# Side-chain changes in a minibinder against the ferric uptake regulation protein

The site on the bacterial ferric uptake regulation protein combines β-strand, helix and loop, with nonpolar side chains lying among charged ones. A binder here has to cover nonpolar surface while compensating any polar group that it cuts off from water.

Target sequence: MKKRGEIMQAEVLAILRRRGTPMSAYEVLGQLRDDNPQLAPPTIYRALAALTERGGVHRLESLNAFIACKSDSHRDASILSICDDCGEVEEFVSPDLLKALSSIAGQSGFAPTRHVIEVHGQCASCGSARDQA

Starting minibinder, 74 residues: NKNKEKQLILISLRNDKEGEEKKLLIFMYKSGRIDIKTPDGKIYTLTKEELKGYDDLIRVMKIELRKIEKKRNQ

Computed backbone of the complex, before any changes:
Amino acid sequence: MKKRGEIMQAEVLAILRRRGTPMSAYEVLGQLRDDNPQLAPPTIYRALAALTERGGVHRLESLNAFIACKSDSHRDASILSICDDCGEVEEFVSPDLLKALSSIAGQSGFAPTRHVIEVHGQCASCGSARDQA
Amino acid sequence: NKNKEKQLILISLRNDKEGEEKKLLIFMYKSGRIDIKTPDGKIYTLTKEELKGYDDLIRVMKIELRKIEKKRNQ
């Protein structure tokens, strides 16, 4: 018998992968309640936390939302480019950024195991007015 | 106005073994100005001497921001 937490993590990840855009915990809960009406919010929070820790999901603090990782690894620095107007998110992986962060963290004695970089701006279609003087 | 647009960057570093998290808010302007917001809400502009410890990070962040802008302009 599979543990309830493993089943929940798989269901949450599948929802996030199908959606492909950020979802709040409540949006995930709402979809899962179609099949499991008794699901409580803490169950979803625990699943999202576990998925985030193992690297299957990015938590977007600026949006209070989650998105499935496109890359298989959180060990490289992930840059999440967020459009403030339309909410589209793109993921970029940068080993050079990881090296720079590790150098700075080593100077302070902080030993990070996970890196998330959120960059807020406007996509080209939303930001065409940026060239105004 | 060279400073009419800015980029907000949230860097979150975690140590999952210790349960520690450090967050850094960086405002990077197209003019090259950089402001850092500390957890107590103060904002100040880095001097060139303070940037010495962050040179590689700032360089890489500027490169990545240009890649993001280039891709979104396609």

All structures and binding effects here are model predictions, and experiments could show otherwise. Each variant makes one change to the parent sequence, meaning the best design up to that point, and is compared with it.

## 1. R72I

Binder Arg72, near the end of the helix, becomes isoleucine. The starting design has no reliable placement on the target, so the arginine's contacts are unknown. Predicted affinity is essentially unchanged, and the parent sequence stays. The model cannot place this variant reliably either, so the comparison says little about what the position prefers.

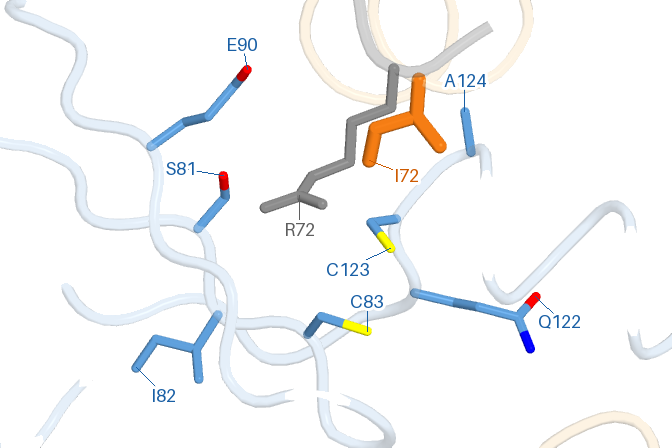
R72I, with the old side chain in gray, the new one in orange and target residues, including Ser81, Glu90 and Gln122, in blue. Only one of the repeated predictions is pictured each time, with dashes for its possible hydrogen bonds; the text counts only contacts that most of the models share.

## 2. S12T

Threonine replaces Ser12 in the binder's first strand, where the serine has no dependable contacts to describe. The variant is more likely to bind, by the model, and becomes the parent sequence.

The complex now has a defined arrangement: Thr12 rests against target Glu61 and forms a backbone hydrogen bond with target Val116. Serine has the same backbone groups, so the benefit plausibly comes from β-branched threonine favoring the extended shape needed for strand pairing.

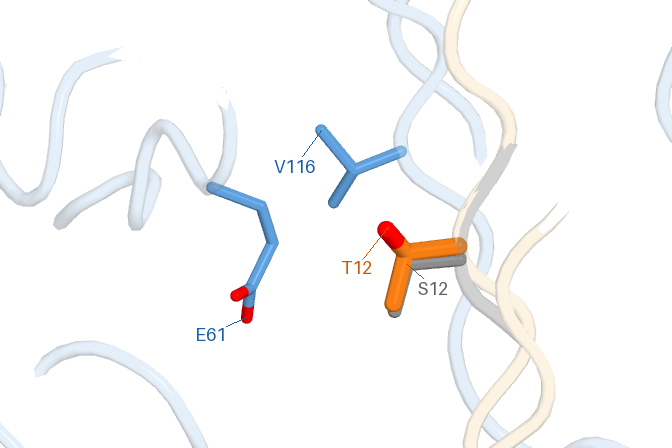
S12T with target Glu61 and Val116.

## 3. L24Y

Leu24, in the binder's second strand, makes no consistent contact with the target and is changed to tyrosine. The modelled interface improves greatly, and the change is carried forward.

Tyr24 reaches target Ile104. Binder Leu13 also gains contact with target Pro112, and binder Met61 with target Ile117, while binder Arg72 loses its hydrogen bond to the backbone of target Val119. A longer side chain probably spans a gap to nonpolar surface and helps the surrounding interface settle.

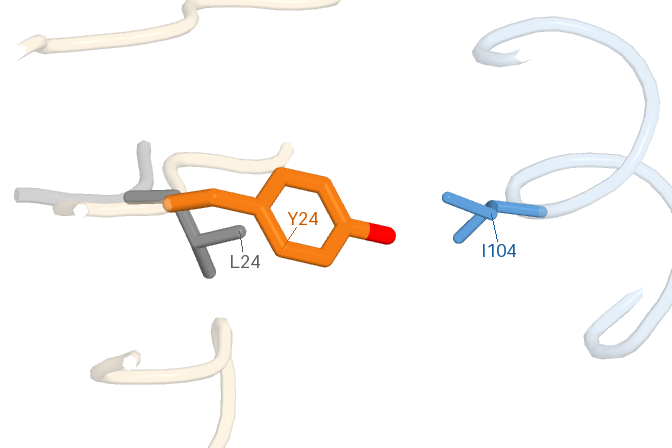
L24Y beside target Ile104.

## 4. L10E

Glutamate takes the place of binder Leu10, a first-strand residue that lies against target Glu61, Ser62 and Glu118 and pairs with the backbone of Glu118. Predicted affinity is far lower, so leucine stays.

Glu10 retains the backbone bond and the Ser62 contact, but its carboxylate sits close to that of target Glu118. Repulsion in this acidic patch, together with lost packing, is the likely cost.

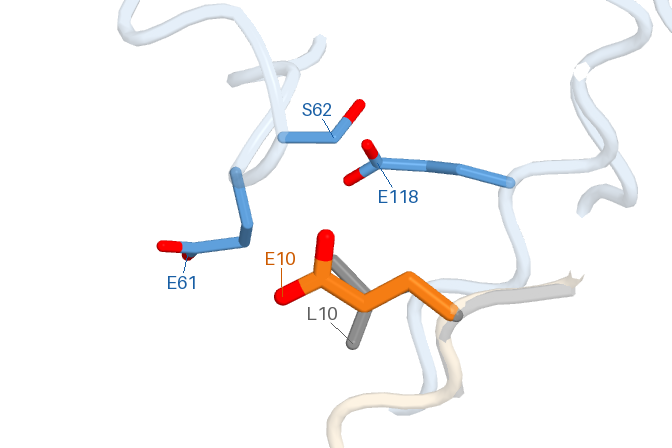
L10E among target Glu61, Ser62 and Glu118.

## 5. Y54W

On the binder helix, Tyr54 touches target Ile104. With tryptophan in its place, the design is predicted to bind much more weakly, and the change is dropped.

Trp54 still meets Ile104, and binder Leu8 gains contact with target His120, so the contacts do not explain the loss. The larger ring may simply be harder to accommodate.

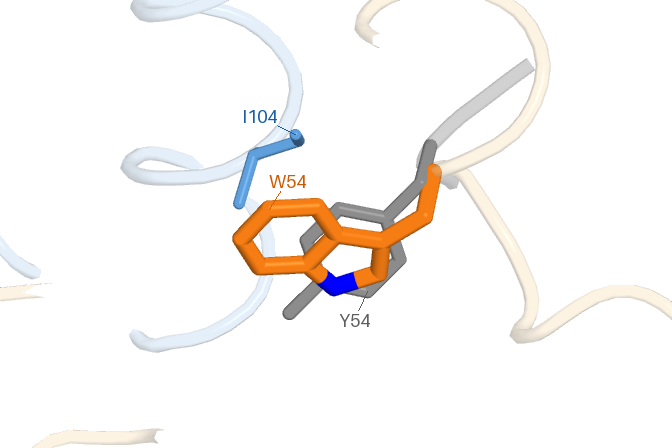
Y54W and target Ile104.

## 6. E20Q

Binder Glu20, a loop residue lying against target Phe110, becomes glutamine. The model finds binding about equally likely, and the parent sequence keeps glutamate. Gln20 makes the same contact with a similarly shaped side chain, which suggests that the negative charge matters little in this arrangement.

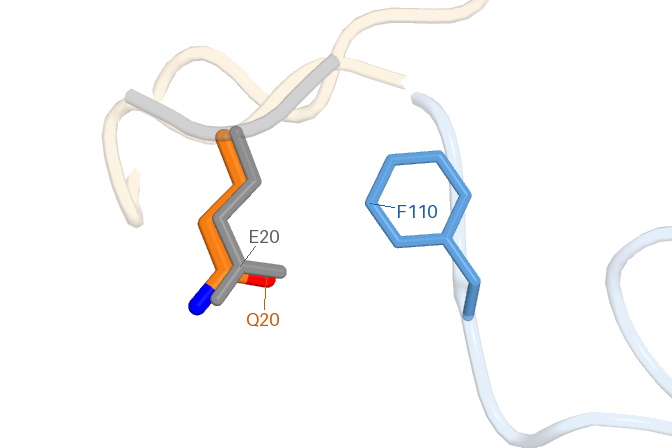
E20Q next to target Phe110.

## 7. Q7M

Methionine replaces binder Gln7, which sits in the loop before the first strand and contacts target Val119. The modelled interface deteriorates, and the change is not kept.

Met7 also touches Val119, while binder Asp16 loses its hydrogen bond to target Thr113. A more nonpolar side chain apparently adds nothing useful here, and the distant loss may reflect a shift along the strand.

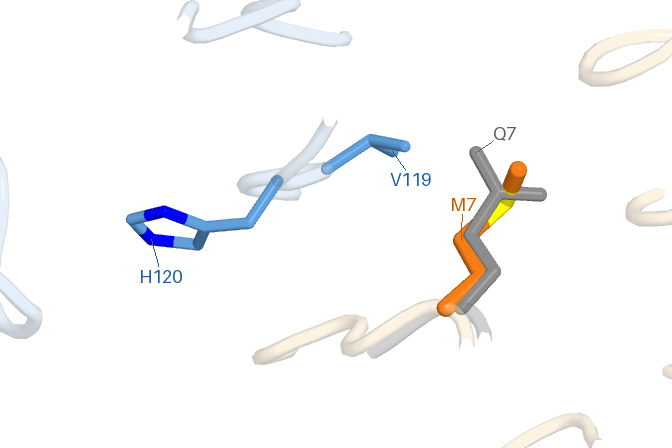
Q7M with target Val119 and His120.

## 8. M61W

Met61 extends from the binder helix to target Leu97 and Ile117. Changing it to tryptophan makes the design far less likely to bind, by the model, so methionine remains.

Trp61 keeps Leu97 but loses Ile117. Binder Ile11, Thr12 and Leu13 part from target Ile117, Glu61 and Leu101, respectively, although binder Leu8 gains target His120 and binder Arg72 gains target Cys123. The rigid indole probably cannot fit where flexible methionine does, and disturbs the neighboring strand.

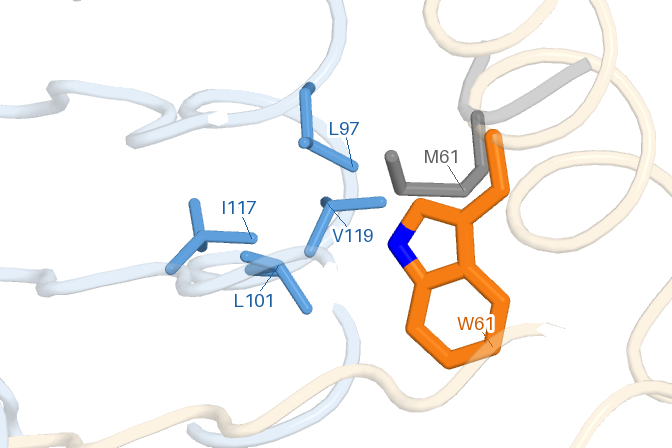
M61W among target Leu97, Leu101, Ile117 and Val119.

## 9. L57W

Binder Leu57, a helix residue in contact with target Leu101 and Ile104, becomes tryptophan. Predicted affinity falls sharply, and the parent sequence stands.

Trp57 touches target Leu97 and Ile104 but not Leu101. Binder Tyr24 and Tyr54 both lose target Ile104, and binder Met61 loses target Ile117. The added bulk seems to displace other side chains that cover this nonpolar face.

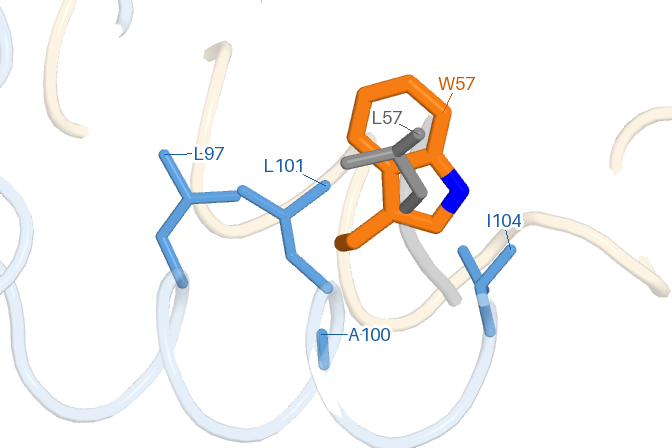
L57W with target Leu97, Ala100, Leu101 and Ile104.

## 10. L57N

The same binder leucine, resting on target Leu101 and Ile104, now becomes asparagine. This variant is predicted to bind far more weakly and is set aside.

Asn57 meets target Ala100 and Ile104 in a rearranged interface. New contacts appear, including binder Val60 with target Ala100, but binder Leu13 loses target Leu101, binder Tyr24 loses target Ile104, and binder Asp16 no longer bonds to target Thr113. Asparagine is fairly close to leucine in shape, so its polar amide is probably what suits this surface poorly.

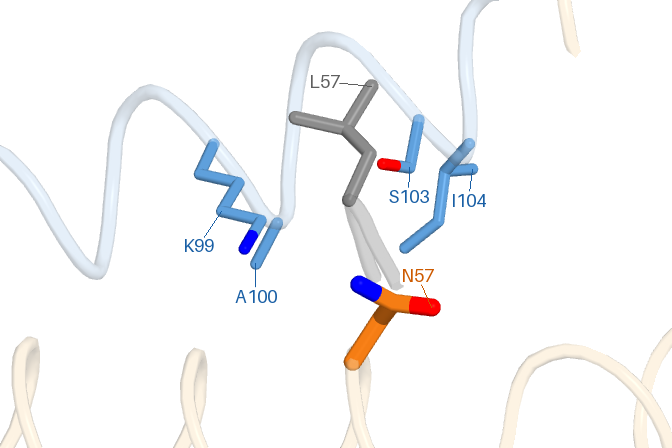
L57N with target Lys99, Ala100, Ser103 and Ile104, the earlier binder superimposed on the new pose.

## 11. E64S

Serine replaces Glu64 of the binder helix, which touches target Ile79 and Ser94 and hydrogen-bonds to the latter. By the model, binding is much less likely, and glutamate is retained.

The variant has no reliable placement, so its contacts cannot be read. Serine can form hydrogen bonds, but it is probably too short to reach target Ser94 or to supply the packing of glutamate's methylene groups.

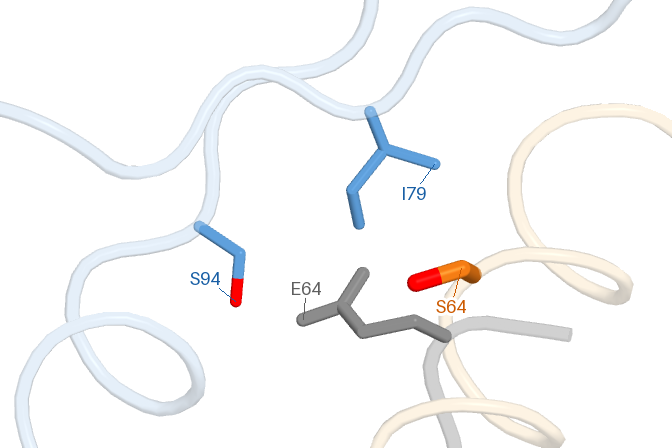
E64S with target Ile79 and Ser94, the variant superimposed on the earlier design's pose.

## 12. L13F

Leu13, in the binder's first strand, sits among target Leu101, Phe110, Pro112 and His115. With phenylalanine there, the modelled interface deteriorates markedly, and the change is discarded.

Phe13 holds on to only Phe110 and Pro112. Binder Glu21 gains a salt bridge with target Arg114, but binder Leu8 loses its backbone bond to target His120, and binder Ile9 and Thr12 lose target Val119 and Glu61, respectively. A flat ring likely seats less well than branched leucine, disturbing the pairing along the strand.

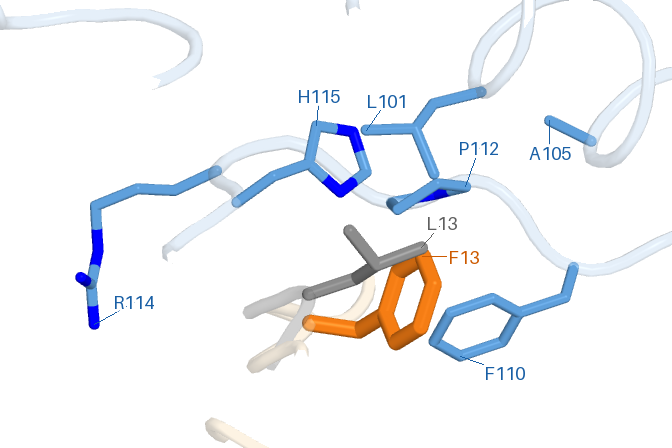
L13F among target residues including Leu101, Phe110, Pro112 and His115.

## 13. E20S

Binder Glu20, on target Phe110, is shortened to serine. Predicted affinity stays about level, leaving the parent sequence as it is. Ser20 only grazes Phe110, so neither the length nor the charge of this loop side chain appears to contribute much.

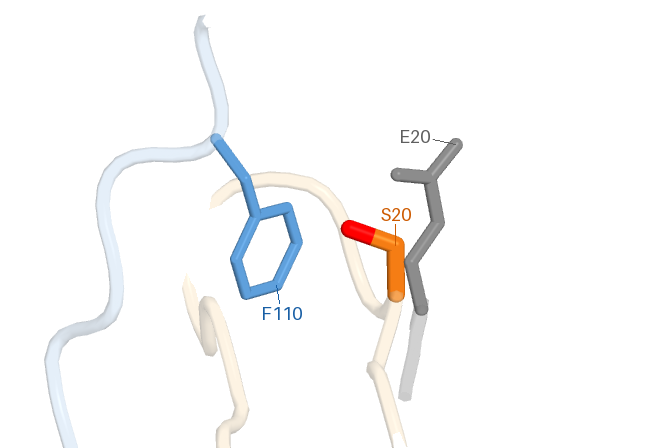
E20S beside target Phe110.

## 14. I9M

Binder Ile9, a first-strand residue against target Val119, becomes methionine. The design is predicted to bind more weakly, and isoleucine stays.

Met9 reaches target Ile117 as well as Val119, and binder Arg72 gains hydrogen bonds to the backbone of target Val119 and Ala124. However, binder Met61 loses target Leu97 and Ile117, and binder Leu13 loses target Pro112. The new methionine may compete with Met61 for space, and it also gives up isoleucine's strand-favoring branch.

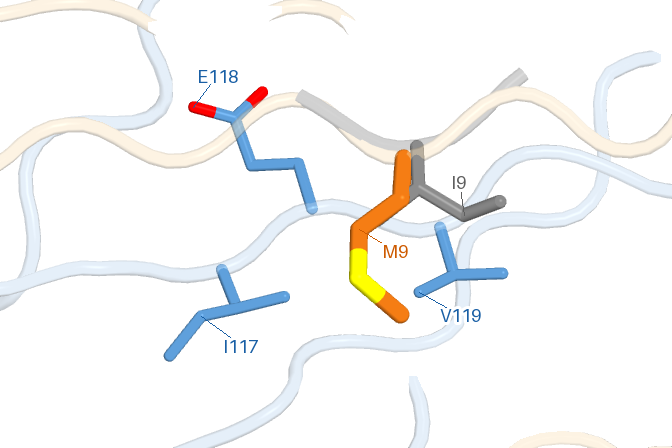
I9M with target Ile117, Glu118 and Val119.

## 15. Q7P

Proline replaces binder Gln7, the loop residue touching target Val119. Predicted affinity is higher, and this variant becomes the parent sequence.

Pro7 merely brushes target His120. Elsewhere, binder Tyr24 gains target Phe110, and binder Glu20 forms a salt bridge with target Arg59, which also comes near the like charge of binder Lys23. Binder Leu10 and Asn15 lose packing with target Glu118 and Phe110, respectively, and a hydrogen bond from the backbone of binder Arg14 to target Thr113 disappears. These mixed shifts give no clear explanation, but proline may help by restricting the backbone just before the strand.

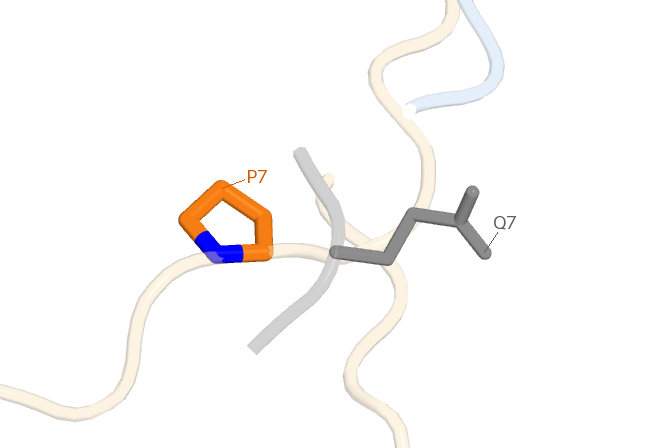
Q7P, with the earlier binder superimposed on the new pose and no target residue near enough to draw.

## 16. N15S

Binder Asn15, in the loop after the first strand, hydrogen-bonds to the backbone of target Ala111. Serine at this position leaves the modelled interface about as good as before and is not carried forward.

Ser15 and binder Lys22 both contact target Phe110. Binder Glu20 loses its salt bridge with target Arg59, and binder Asp16 approaches the like charge of target Glu53. The loop seems able to trade contacts at little net cost.

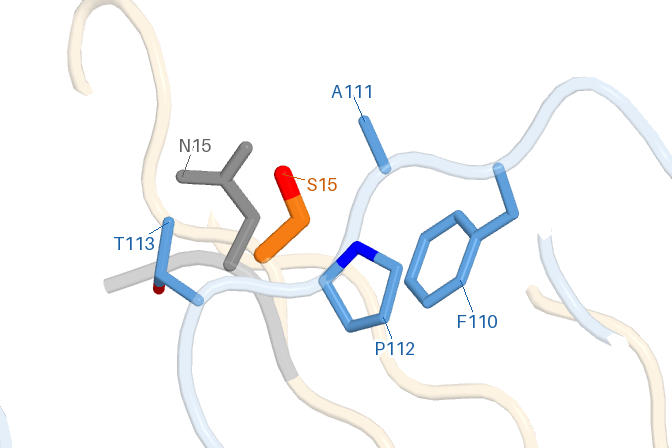
N15S with target Phe110, Ala111, Pro112 and Thr113.

## 17. L57Y

In the current parent sequence, binder Leu57 contacts target Ala100, Leu101 and Ile104. A change to tyrosine gives much lower predicted affinity, so leucine is kept.

Tyr57 touches target Leu97, Leu101 and Ile104. The contacts lost with Q7P return, but binder Leu13 loses target Leu101, binder Pro39 loses target Phe110, and the salt bridge from binder Glu20 to target Arg59 breaks. Taken with tryptophan and asparagine, this suggests that the position needs both moderate size and nonpolar character.

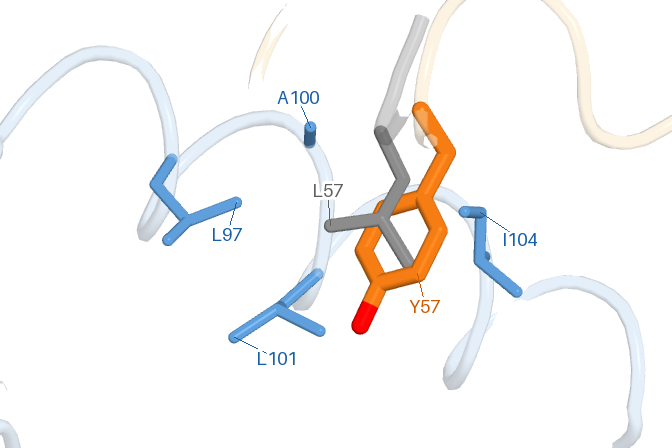
L57Y among target Leu97, Ala100, Leu101 and Ile104.

## 18. Y24M

Binder Tyr24, now lying against target Ser108 and Phe110, becomes methionine. The variant is predicted to bind about as tightly, and tyrosine remains.

Met24 keeps the Phe110 contact, which binder Asn15 and Lys22 also make. Binder Asp16, Glu20 and Leu57 lose interactions with target Thr113, Arg59 and Ala100, respectively. Since methionine matches tyrosine where leucine fell short in an earlier parent sequence, reach may matter more than the ring or its hydroxyl.

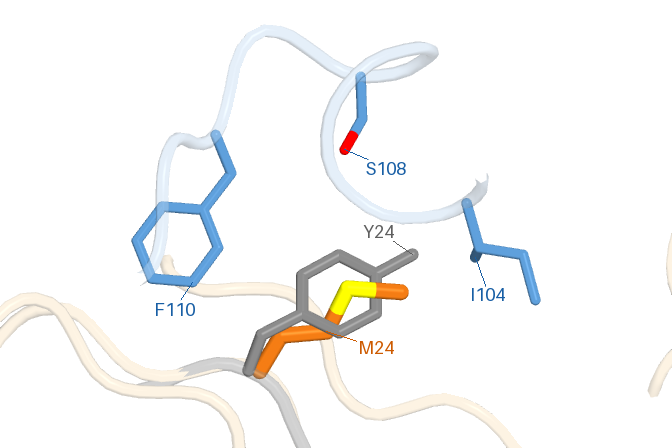
Y24M with target Ile104, Ser108 and Phe110.

## 19. D56N

Asparagine replaces Asp56 of the binder helix, which has only a glancing contact with target Ala100. There is no appreciable shift in predicted affinity, and the parent sequence is unchanged. Asn56 is just as peripheral, which probably explains why removing the charge has so little effect.

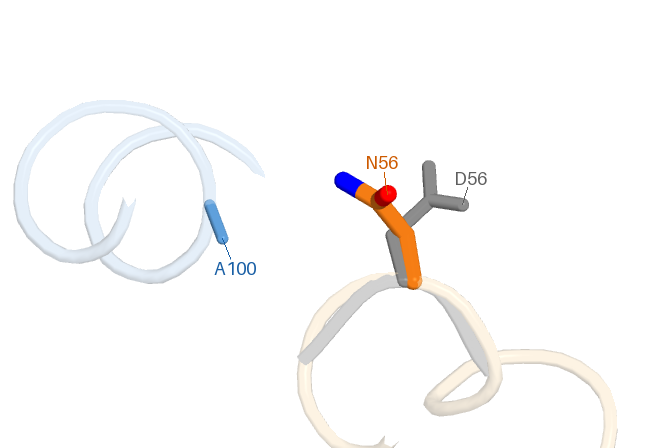
D56N near target Ala100.

## The resulting design and what the predictions favor

The best design carries S12T, L24Y and Q7P, and by the model it is far more likely to bind than the starting one, with a confidently placed interface.

Final sequence: NKNKEKPLILITLRNDKEGEEKKYLIFMYKSGRIDIKTPDGKIYTLTKEELKGYDDLIRVMKIELRKIEKKRNQ

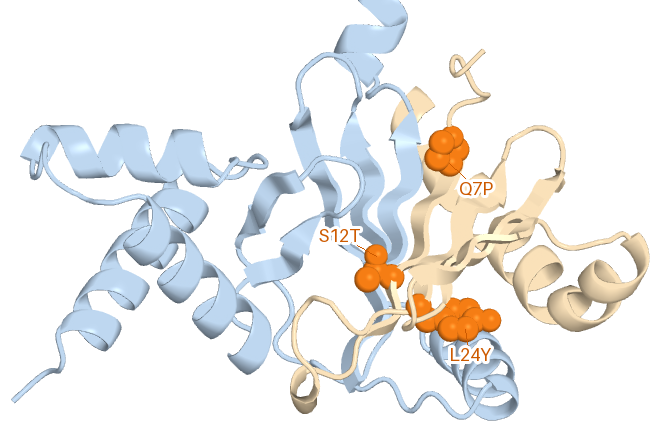
The whole final complex, with the target in pale blue, the binder in pale orange and side chains that differ from the start as orange spheres.

The predictions favor a binder strand, residues 8 to 14, that pairs backbone to backbone with the target between Thr113 and His120. On that strand they prefer β-branched side chains at 9 and 12, leucine over an acid at 10, and leucine over an aromatic ring at 13. Proline is favored just before it, at 7.

The binder helix covers the nonpolar face formed by target Leu97, Leu101, Ile104 and Ile117. Here the model favors tyrosine at binder position 54, compact leucine at 57 and flexible methionine at 61, with glutamate at 64 reaching target Ser94. On the binder's second strand, position 24 does best with a long, largely nonpolar side chain such as tyrosine or methionine. Binder Lys71 forms a salt bridge with target Glu90 and binder Arg72 a hydrogen bond with target Ser81, though neither is tested in a well-placed complex.

Binder positions 15, 20 and 56 tolerate the polar changes tried. The predictions argue against negative charge beside target Glu118, larger aromatic side chains at binder positions 13, 54, 57 and 61, a polar side chain at 57, and a short one at 64.